Side-chain replacements in an antibody Fv modelled against DNA polymerase subunit beta

The target was an alphaproteobacterial protein annotated as DNA polymerase subunit beta, or possibly one domain of it. Its site comprised a helix bearing both hydrophobic and acidic side chains, together with neighbouring strands, loops and part of a second helix.

Target sequence: MALRDDLHSRREQLIAIAARHGATNLRLFGSVLRHEERPDSDVDLLIDMAEDRGFGDYLALVEELEDALSRRVDVVIERSLSPHFRPYIEAEAQPL

Starting Fv: VH: QVQLVQSGAEVKKPGASVKVSCKASGYIFAYDFIHWVRQAPGQGLEWMGRIELGSDYIKYAPRLQDRVTMTRDTSTSTVYMELSSLRSEDTAVYYCARDDGDPFSGLAYWGQGTTVTVSS VL: DVVMTQSPLSLPVTLGQPASISCKSSQSLQRKYVPTLLNWFQQRPGQSPRRLIYEASKRASGVPDRFSGSGSGTDFTLKISRVEAEDVGVYYCMQLLQTPWTFGQGTRLEIK

Co-folded model of the target and the binder:
């Protein structure tokens, strides 16, 4: 099963983890979205983070997602996305 | 202004437990994390764990997880760290610390420290 | 666990001269879309730690501009451009990428 399909099948779990830490609108991007991942590829997720959440919530979210997926997860908060990467990531990112 | 005020110094015998409090004032409601860090005499800093004030989320350092318990009382904005089965090597200053509101920015504000001495 | 190694452990410096402290991690702290989670703290004698630098290079609020951080991957540096008497203390790096979060062993800065 491709990693993208595995993520989709588990989307309810991932959404529940995100909601616990104030994150919504989970979107996939990067090599896993494009079916170009290697076995050790990171999962790249774009999220909206509630403005009353901070550093600890971000780290807890990453930890729980990595535990759930047994691999590294790069979580990107959309409002914190650098202008250099924003057009690329926003154009390709798709809901889980 | 954010302040973290810790309970006073403690002297304990080996095998006892100690419970240190950390009261937060200022703006720290709901989703803030409080960390505990200790420093043995002549040694560096050791992160012990963190607790979120607004949820059941707690993460302990694996080396201490069998002996440390962190709890919270949101009505008083106070967190507690309890360390059991004390040994002489648990003699240290115990600090609480909290993050600020910036993403990717941690341990911004520190309490004054609580000295715990374990001696026979 | 990620091991953080500082050098030197003792740093005598003449007032007004620069100081440089190295911190090396046992594994890369680099992530693609995430800043490098590496903090520097100062602990003056008898005081609690004070955060100086976060994200490897950003000065915390109220920290003088004579302090700067740099580095990436596994190699990080804290610099003080002109040491002042109030800078005496122990300096720690800390990684916040993986739990347990870990500190370097500390560098004691002294005026000689």

Every structure and binding outcome described here came from computation rather than experiment. Numbering is sequential along each chain; antibody residues carry the prefix VH or VL, and unprefixed residues belong to the target. Each design was built on and compared with the best one so far, termed the working design.

The first design, VL K58N+L96I, was predicted to outperform the starting Fv. VL position 58, in CDR-L2, had no stable contact with either side chain, while VL I96 in CDR-L3 lay against F55 as the leucine had. Nearby, VL K32 and VL Y33 gained contact with D74 and VL V34 with Y58, although VL Y33 left F85 and I89. This resettling of CDR-L1 may explain the gain, but neither replacement could be credited alone. Both were carried forward.

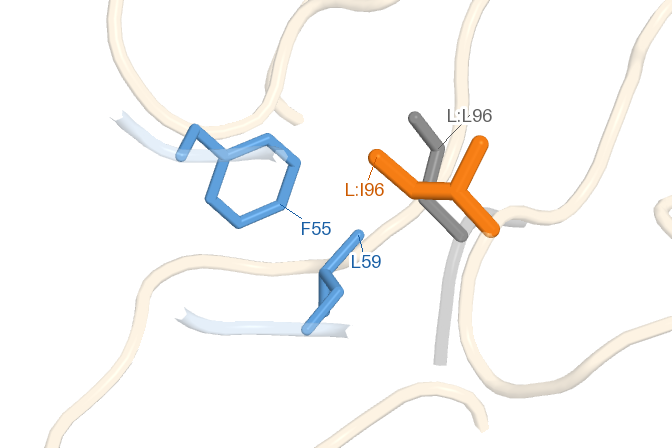
VL L96I beside F55 and L59, with the old side chain in gray, the new one in orange and target residues in blue. Here and below, any dashes link polar atoms that lie close in one sampled model; only those that persist from model to model count as bonds in the text.

In the next design, VH Y31H + VL L97H lowered predicted binding. VH Y31 in CDR-H1 had rested on D52 and R53, whereas histidine engaged only R53, adding a hydrogen bond. VL H97 merely grazed R72. Among other shifts, the salt bridge from VH K59 to E63 disappeared, so the cost may have been spread over several positions.

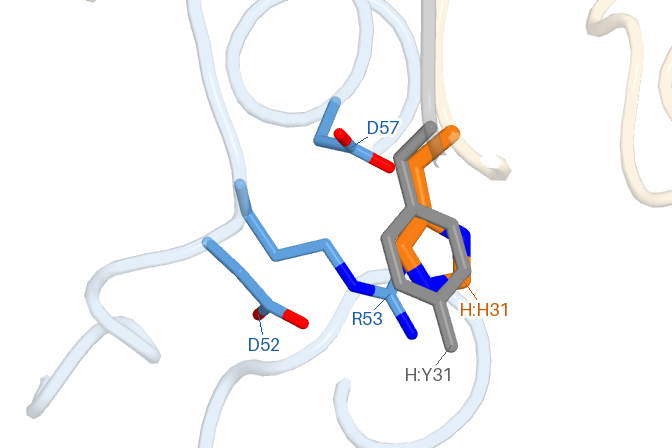
VH Y31H near D52, R53 and D57.

VH R50F+E52N made the Fv bind far worse in the model. VH R50 had formed a salt bridge with E63, while VH E52 had sat close to the like-charged D57. The variant could not be placed reliably, leaving its contacts unknown. Plausibly, losing the charge pair outweighed any relief of repulsion.

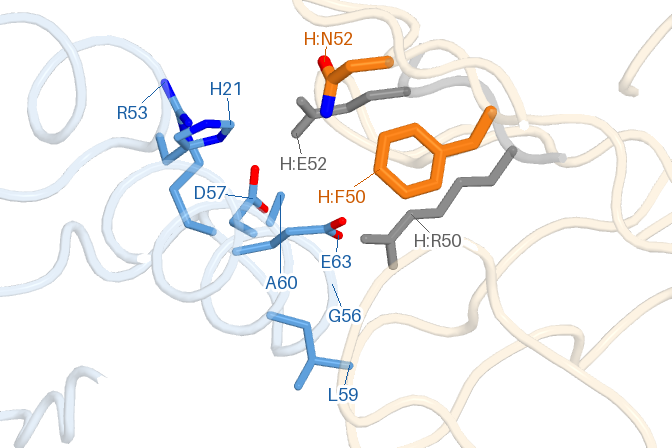
VH R50F+E52N with target residues including R53, D57 and E63.

The design carrying VH D56A + VL R31N was predicted to fall far short of the working design, and it too lacked a dependable pose. VH D56 had only brushed R20, but VL R31 in CDR-L1 had formed salt bridges with E66 and D74 and a hydrogen bond to the V73 backbone. A short, neutral asparagine cannot form those bridges, making it the likelier cause.

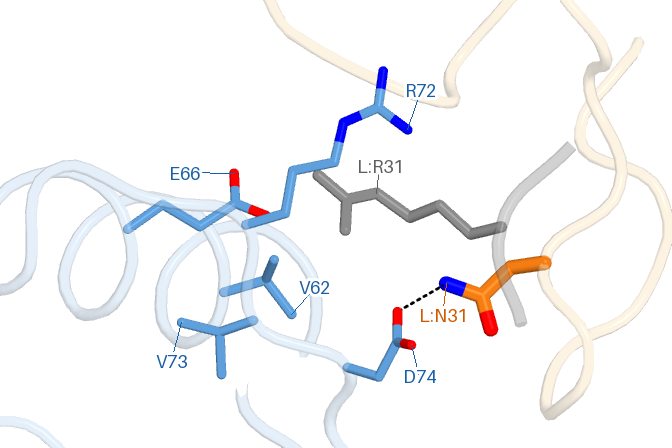
VL R31N among V62, E66, R72, V73 and D74.

VH Y31D+F104L sharply lowered computed binding, again without a reliable placement. Aspartate replaced a ring that had packed against D52 and R53, and would have brought a negative charge near D52. Leucine replaced the CDR-H3 ring that had met F55 and Y58. The two effects could not be separated.

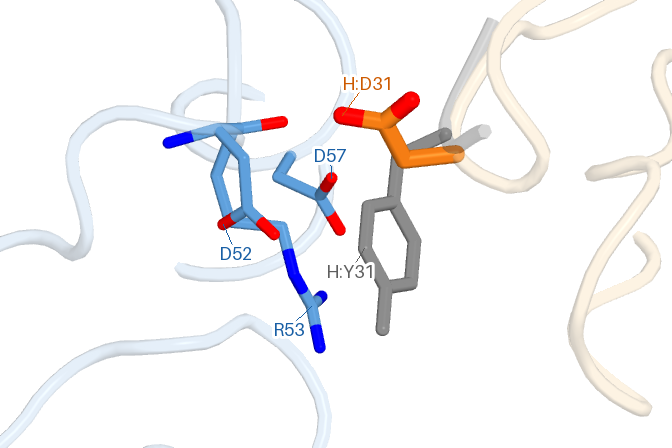
VH Y31D, laid onto the earlier design's pose, near D52, R53 and D57.

On its own, VL Y33M made the Fv a poorer predicted binder. The tyrosine had lain against F29, D74 and V76; methionine kept V76 but otherwise reached toward L81 and F85, and VH Y31 lost contact with D52. A broad, rigid ring appeared to suit this surface better than a flexible chain.

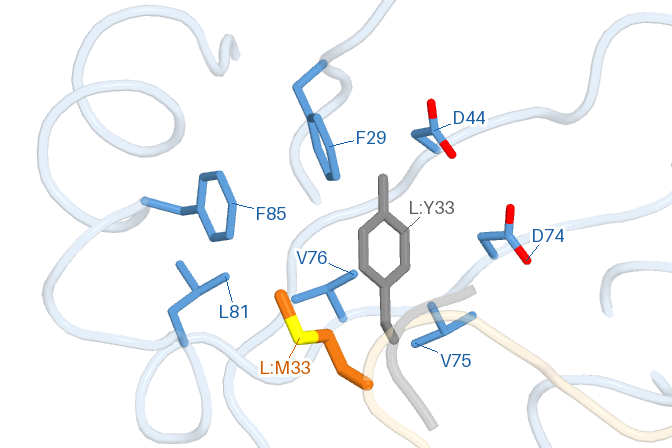
VL Y33M with target residues including F29, D74, V76, L81 and F85.

VH F104A was predicted to outperform the working design and was retained. Alanine gave up the ring's packing on F55 and Y58 and held no stable contact. Meanwhile E63 changed partners, losing its bonds to VH Y57 and VH K59 and gaining a hydrogen bond from the VL T99 backbone. Removing bulk may have let the Fv seat differently, although the contacts alone did not explain the gain.

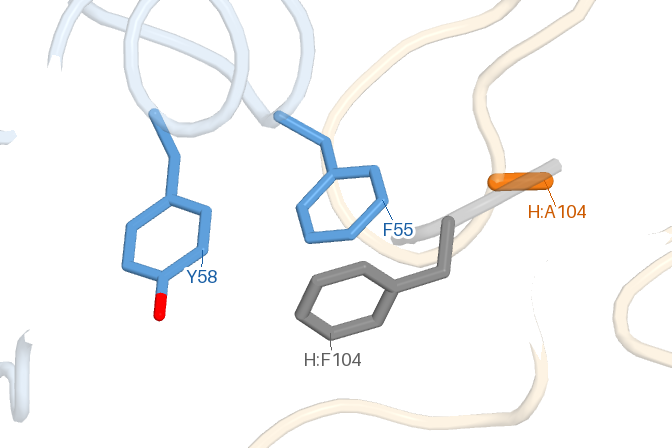
VH F104A beside F55 and Y58.

On this new background, VL Y33V reduced expected binding. Valine preserved the contact with V76 but not those with F29 and D74. As with methionine, hydrophobic character alone seemed insufficient to stand in for the tyrosine.

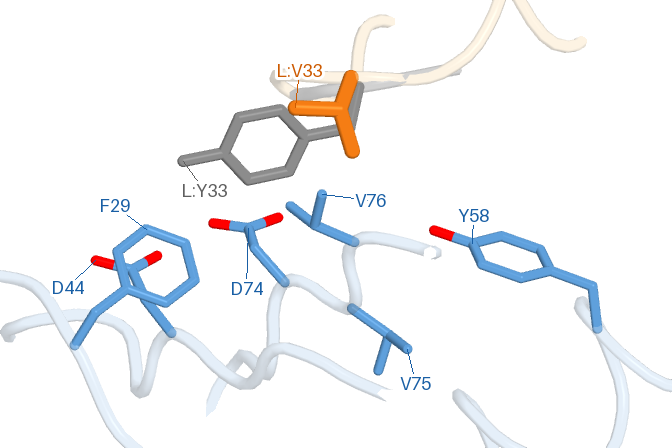
VL Y33V with target residues including F29, D74 and V76.

VH G101E + VL R31G left the Fv binding far worse in the prediction. VH G101 had lightly touched F55, and glutamate found no lasting partner. Glycine at VL position 31 lost the arginine's bonds to E66, D74 and V73, while the VL K32 bridge to D44 and the VL T99 contacts with E63 also went. Both designs lacking this arginine had thus fared badly, suggesting an anchoring role, though neither changed it alone.

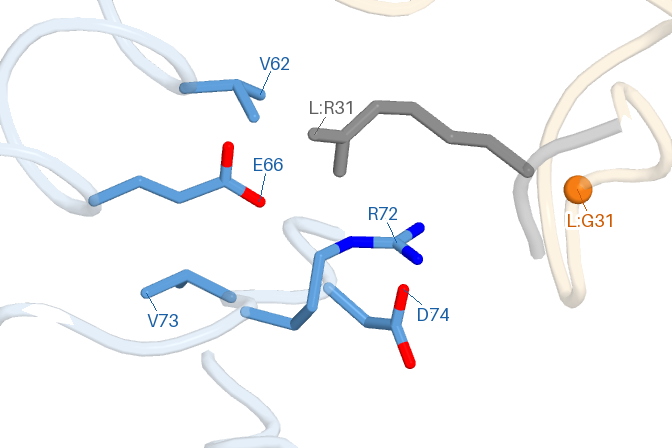
VL R31G among V62, E66, R72, V73 and D74.

When VH D102Y + VL L37E was assessed, its computed binding fell far below that of the working design. VH Y102 packed against G54 and I77, where aspartate had only skimmed F55. However, VL E37 lost the leucine's contact with F55, VL I96 left L59, and a salt bridge between VH E52 and R53 broke. A carboxylate is a poor partner for a phenyl ring, which may have outweighed the added packing.

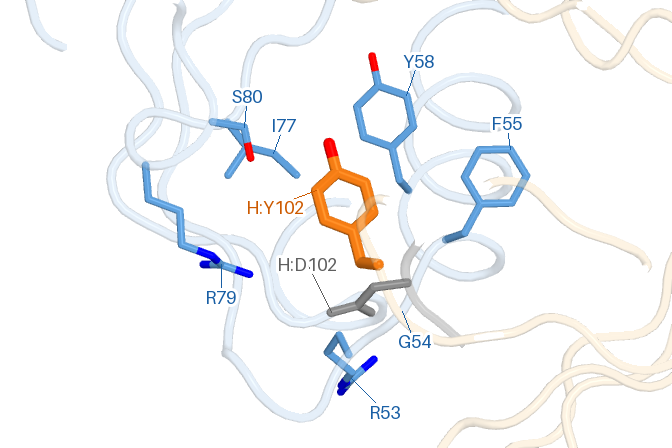
VH D102Y with target residues including G54, F55 and I77.

VH Y31H+F33W greatly weakened modelled binding. Histidine again held R53 without D52. VH F33 had covered G56 and D57, whereas tryptophan covered G56 and A60, and the VL T99 backbone lost its bond to E63. The larger ring may have disturbed the fit against the helix, but VH Y31H had already appeared in a weaker design and could have shared responsibility.

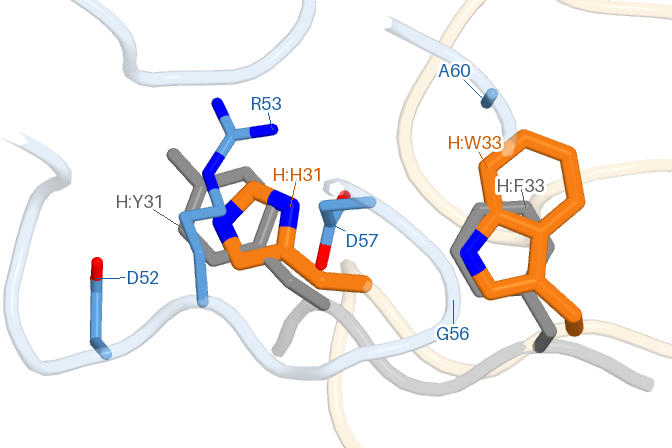
VH Y31H+F33W near D52, R53, G56, D57 and A60.

The CDR-H3 pair VH D99E+P103T made the Fv a better predicted binder, and both replacements entered the working design. Their own contacts were slight: VH E99 brushed G56 as aspartate had, and VH T103 grazed F55 where proline had made no stable contact. However, VH G101 now formed a main-chain hydrogen bond with the F55 backbone, and VH A104 packed against F55. The benefit was probably indirect, arising from the shape of the loop.

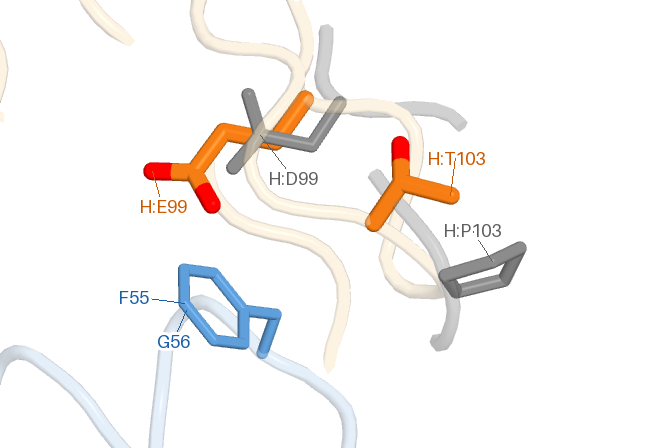
VH D99E+P103T beside F55 and G56.

VL I96T+Q98K was predicted to perform much like the working design and was not adopted. Threonine reduced the isoleucine's packing on L59 to a glancing contact, and lysine, like glutamine, scarcely reached E63. Close packing on L59 therefore seemed dispensable in this pairing.

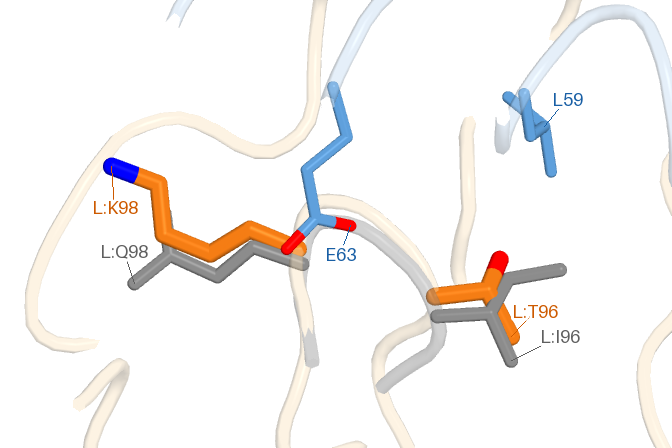
VL I96T+Q98K beside L59 and E63.

VH G101I + VL Q98K kept computed binding about steady and was likewise set aside. Isoleucine added contact with G54 and preserved the backbone bond to F55, consistent with an interaction that needs no particular side chain. VL K98 remained at the margin of E63.

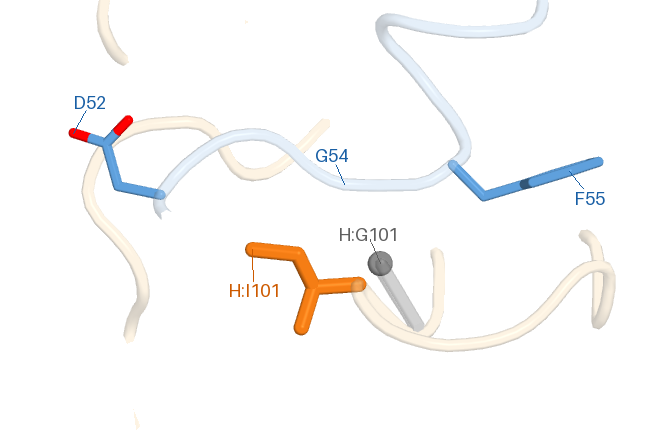
VH G101I near D52, G54 and F55.

With VH I58T + VL Q98K, the Fv was expected to bind about as before, and the working design stood. Neither side chain at VH position 58 engaged the target steadily, and VL K98 again formed no salt bridge with E63. A new backbone hydrogen bond from VL Q30 to R72 brought no evident advantage.

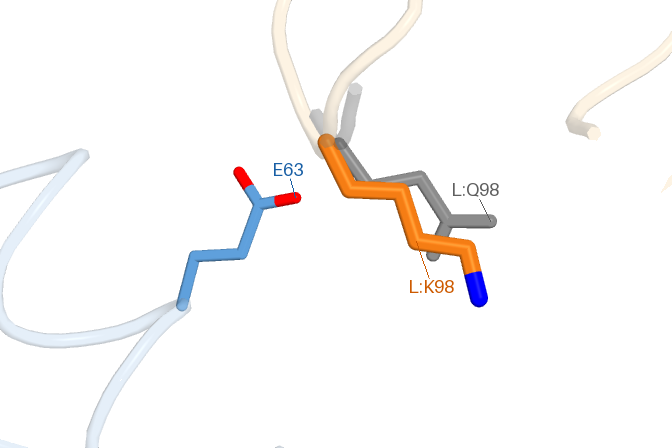
VL Q98K beside E63.

VH R50N + VL T99N was predicted to underperform the working design. Both positions had addressed E63: VH N50 lost the arginine's salt bridge, and VL N99 kept only a faint contact in place of threonine's hydrogen bonds and packing. VH Y57 and VH K59 returned to E63 but apparently did not compensate.

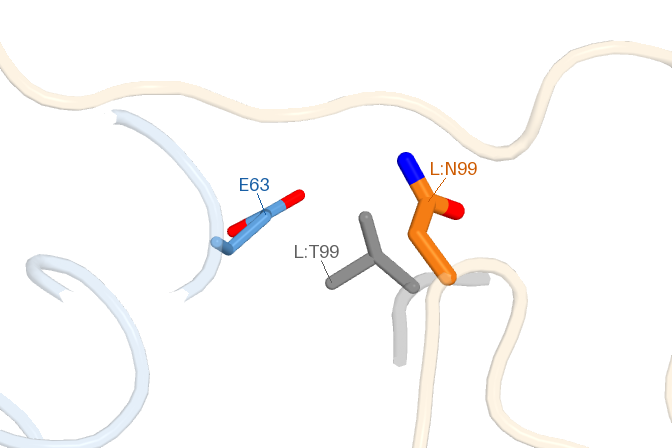
VL T99N beside E63.

The best design overall combined VH D99E+P103T+F104A with VL K58N+L96I. It ranked far above the starting Fv in predicted binding, and its interface was modelled with confidence.

Final Fv: VH: QVQLVQSGAEVKKPGASVKVSCKASGYIFAYDFIHWVRQAPGQGLEWMGRIELGSDYIKYAPRLQDRVTMTRDTSTSTVYMELSSLRSEDTAVYYCAREDGDTASGLAYWGQGTTVTVSS VL: DVVMTQSPLSLPVTLGQPASISCKSSQSLQRKYVPTLLNWFQQRPGQSPRRLIYEASNRASGVPDRFSGSGSGTDFTLKISRVEAEDVGVYYCMQILQTPWTFGQGTRLEIK

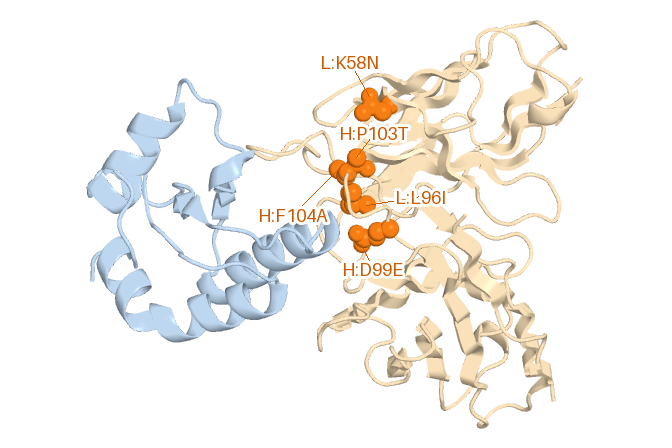
The whole final complex, with the target in pale blue, the Fv in pale orange and side chains that differ from the start as orange spheres.

Taken together, the predictions favoured a binder that met the target's acidic residues with positive charge: VL R31 at E66, VL K32 at D42, D44 and D74, and VH R50 at E63, supported by hydrogen bonds from VL T99. They favoured aromatic rings at VL Y33, against D74 and V76, and, on the less direct evidence of paired replacements, at VH Y31 and VH F33. Around F55, they preferred nonpolar contact from VL V34 and VL L37, a small side chain at VH position 104, and a CDR-H3 backbone positioned to hydrogen-bond with the target. They weighed against removing either arginine or exchanging VL Y33 for methionine or valine and, more tentatively, against enlarging VH F33 or placing a carboxylate at VH position 31 or VL position 37.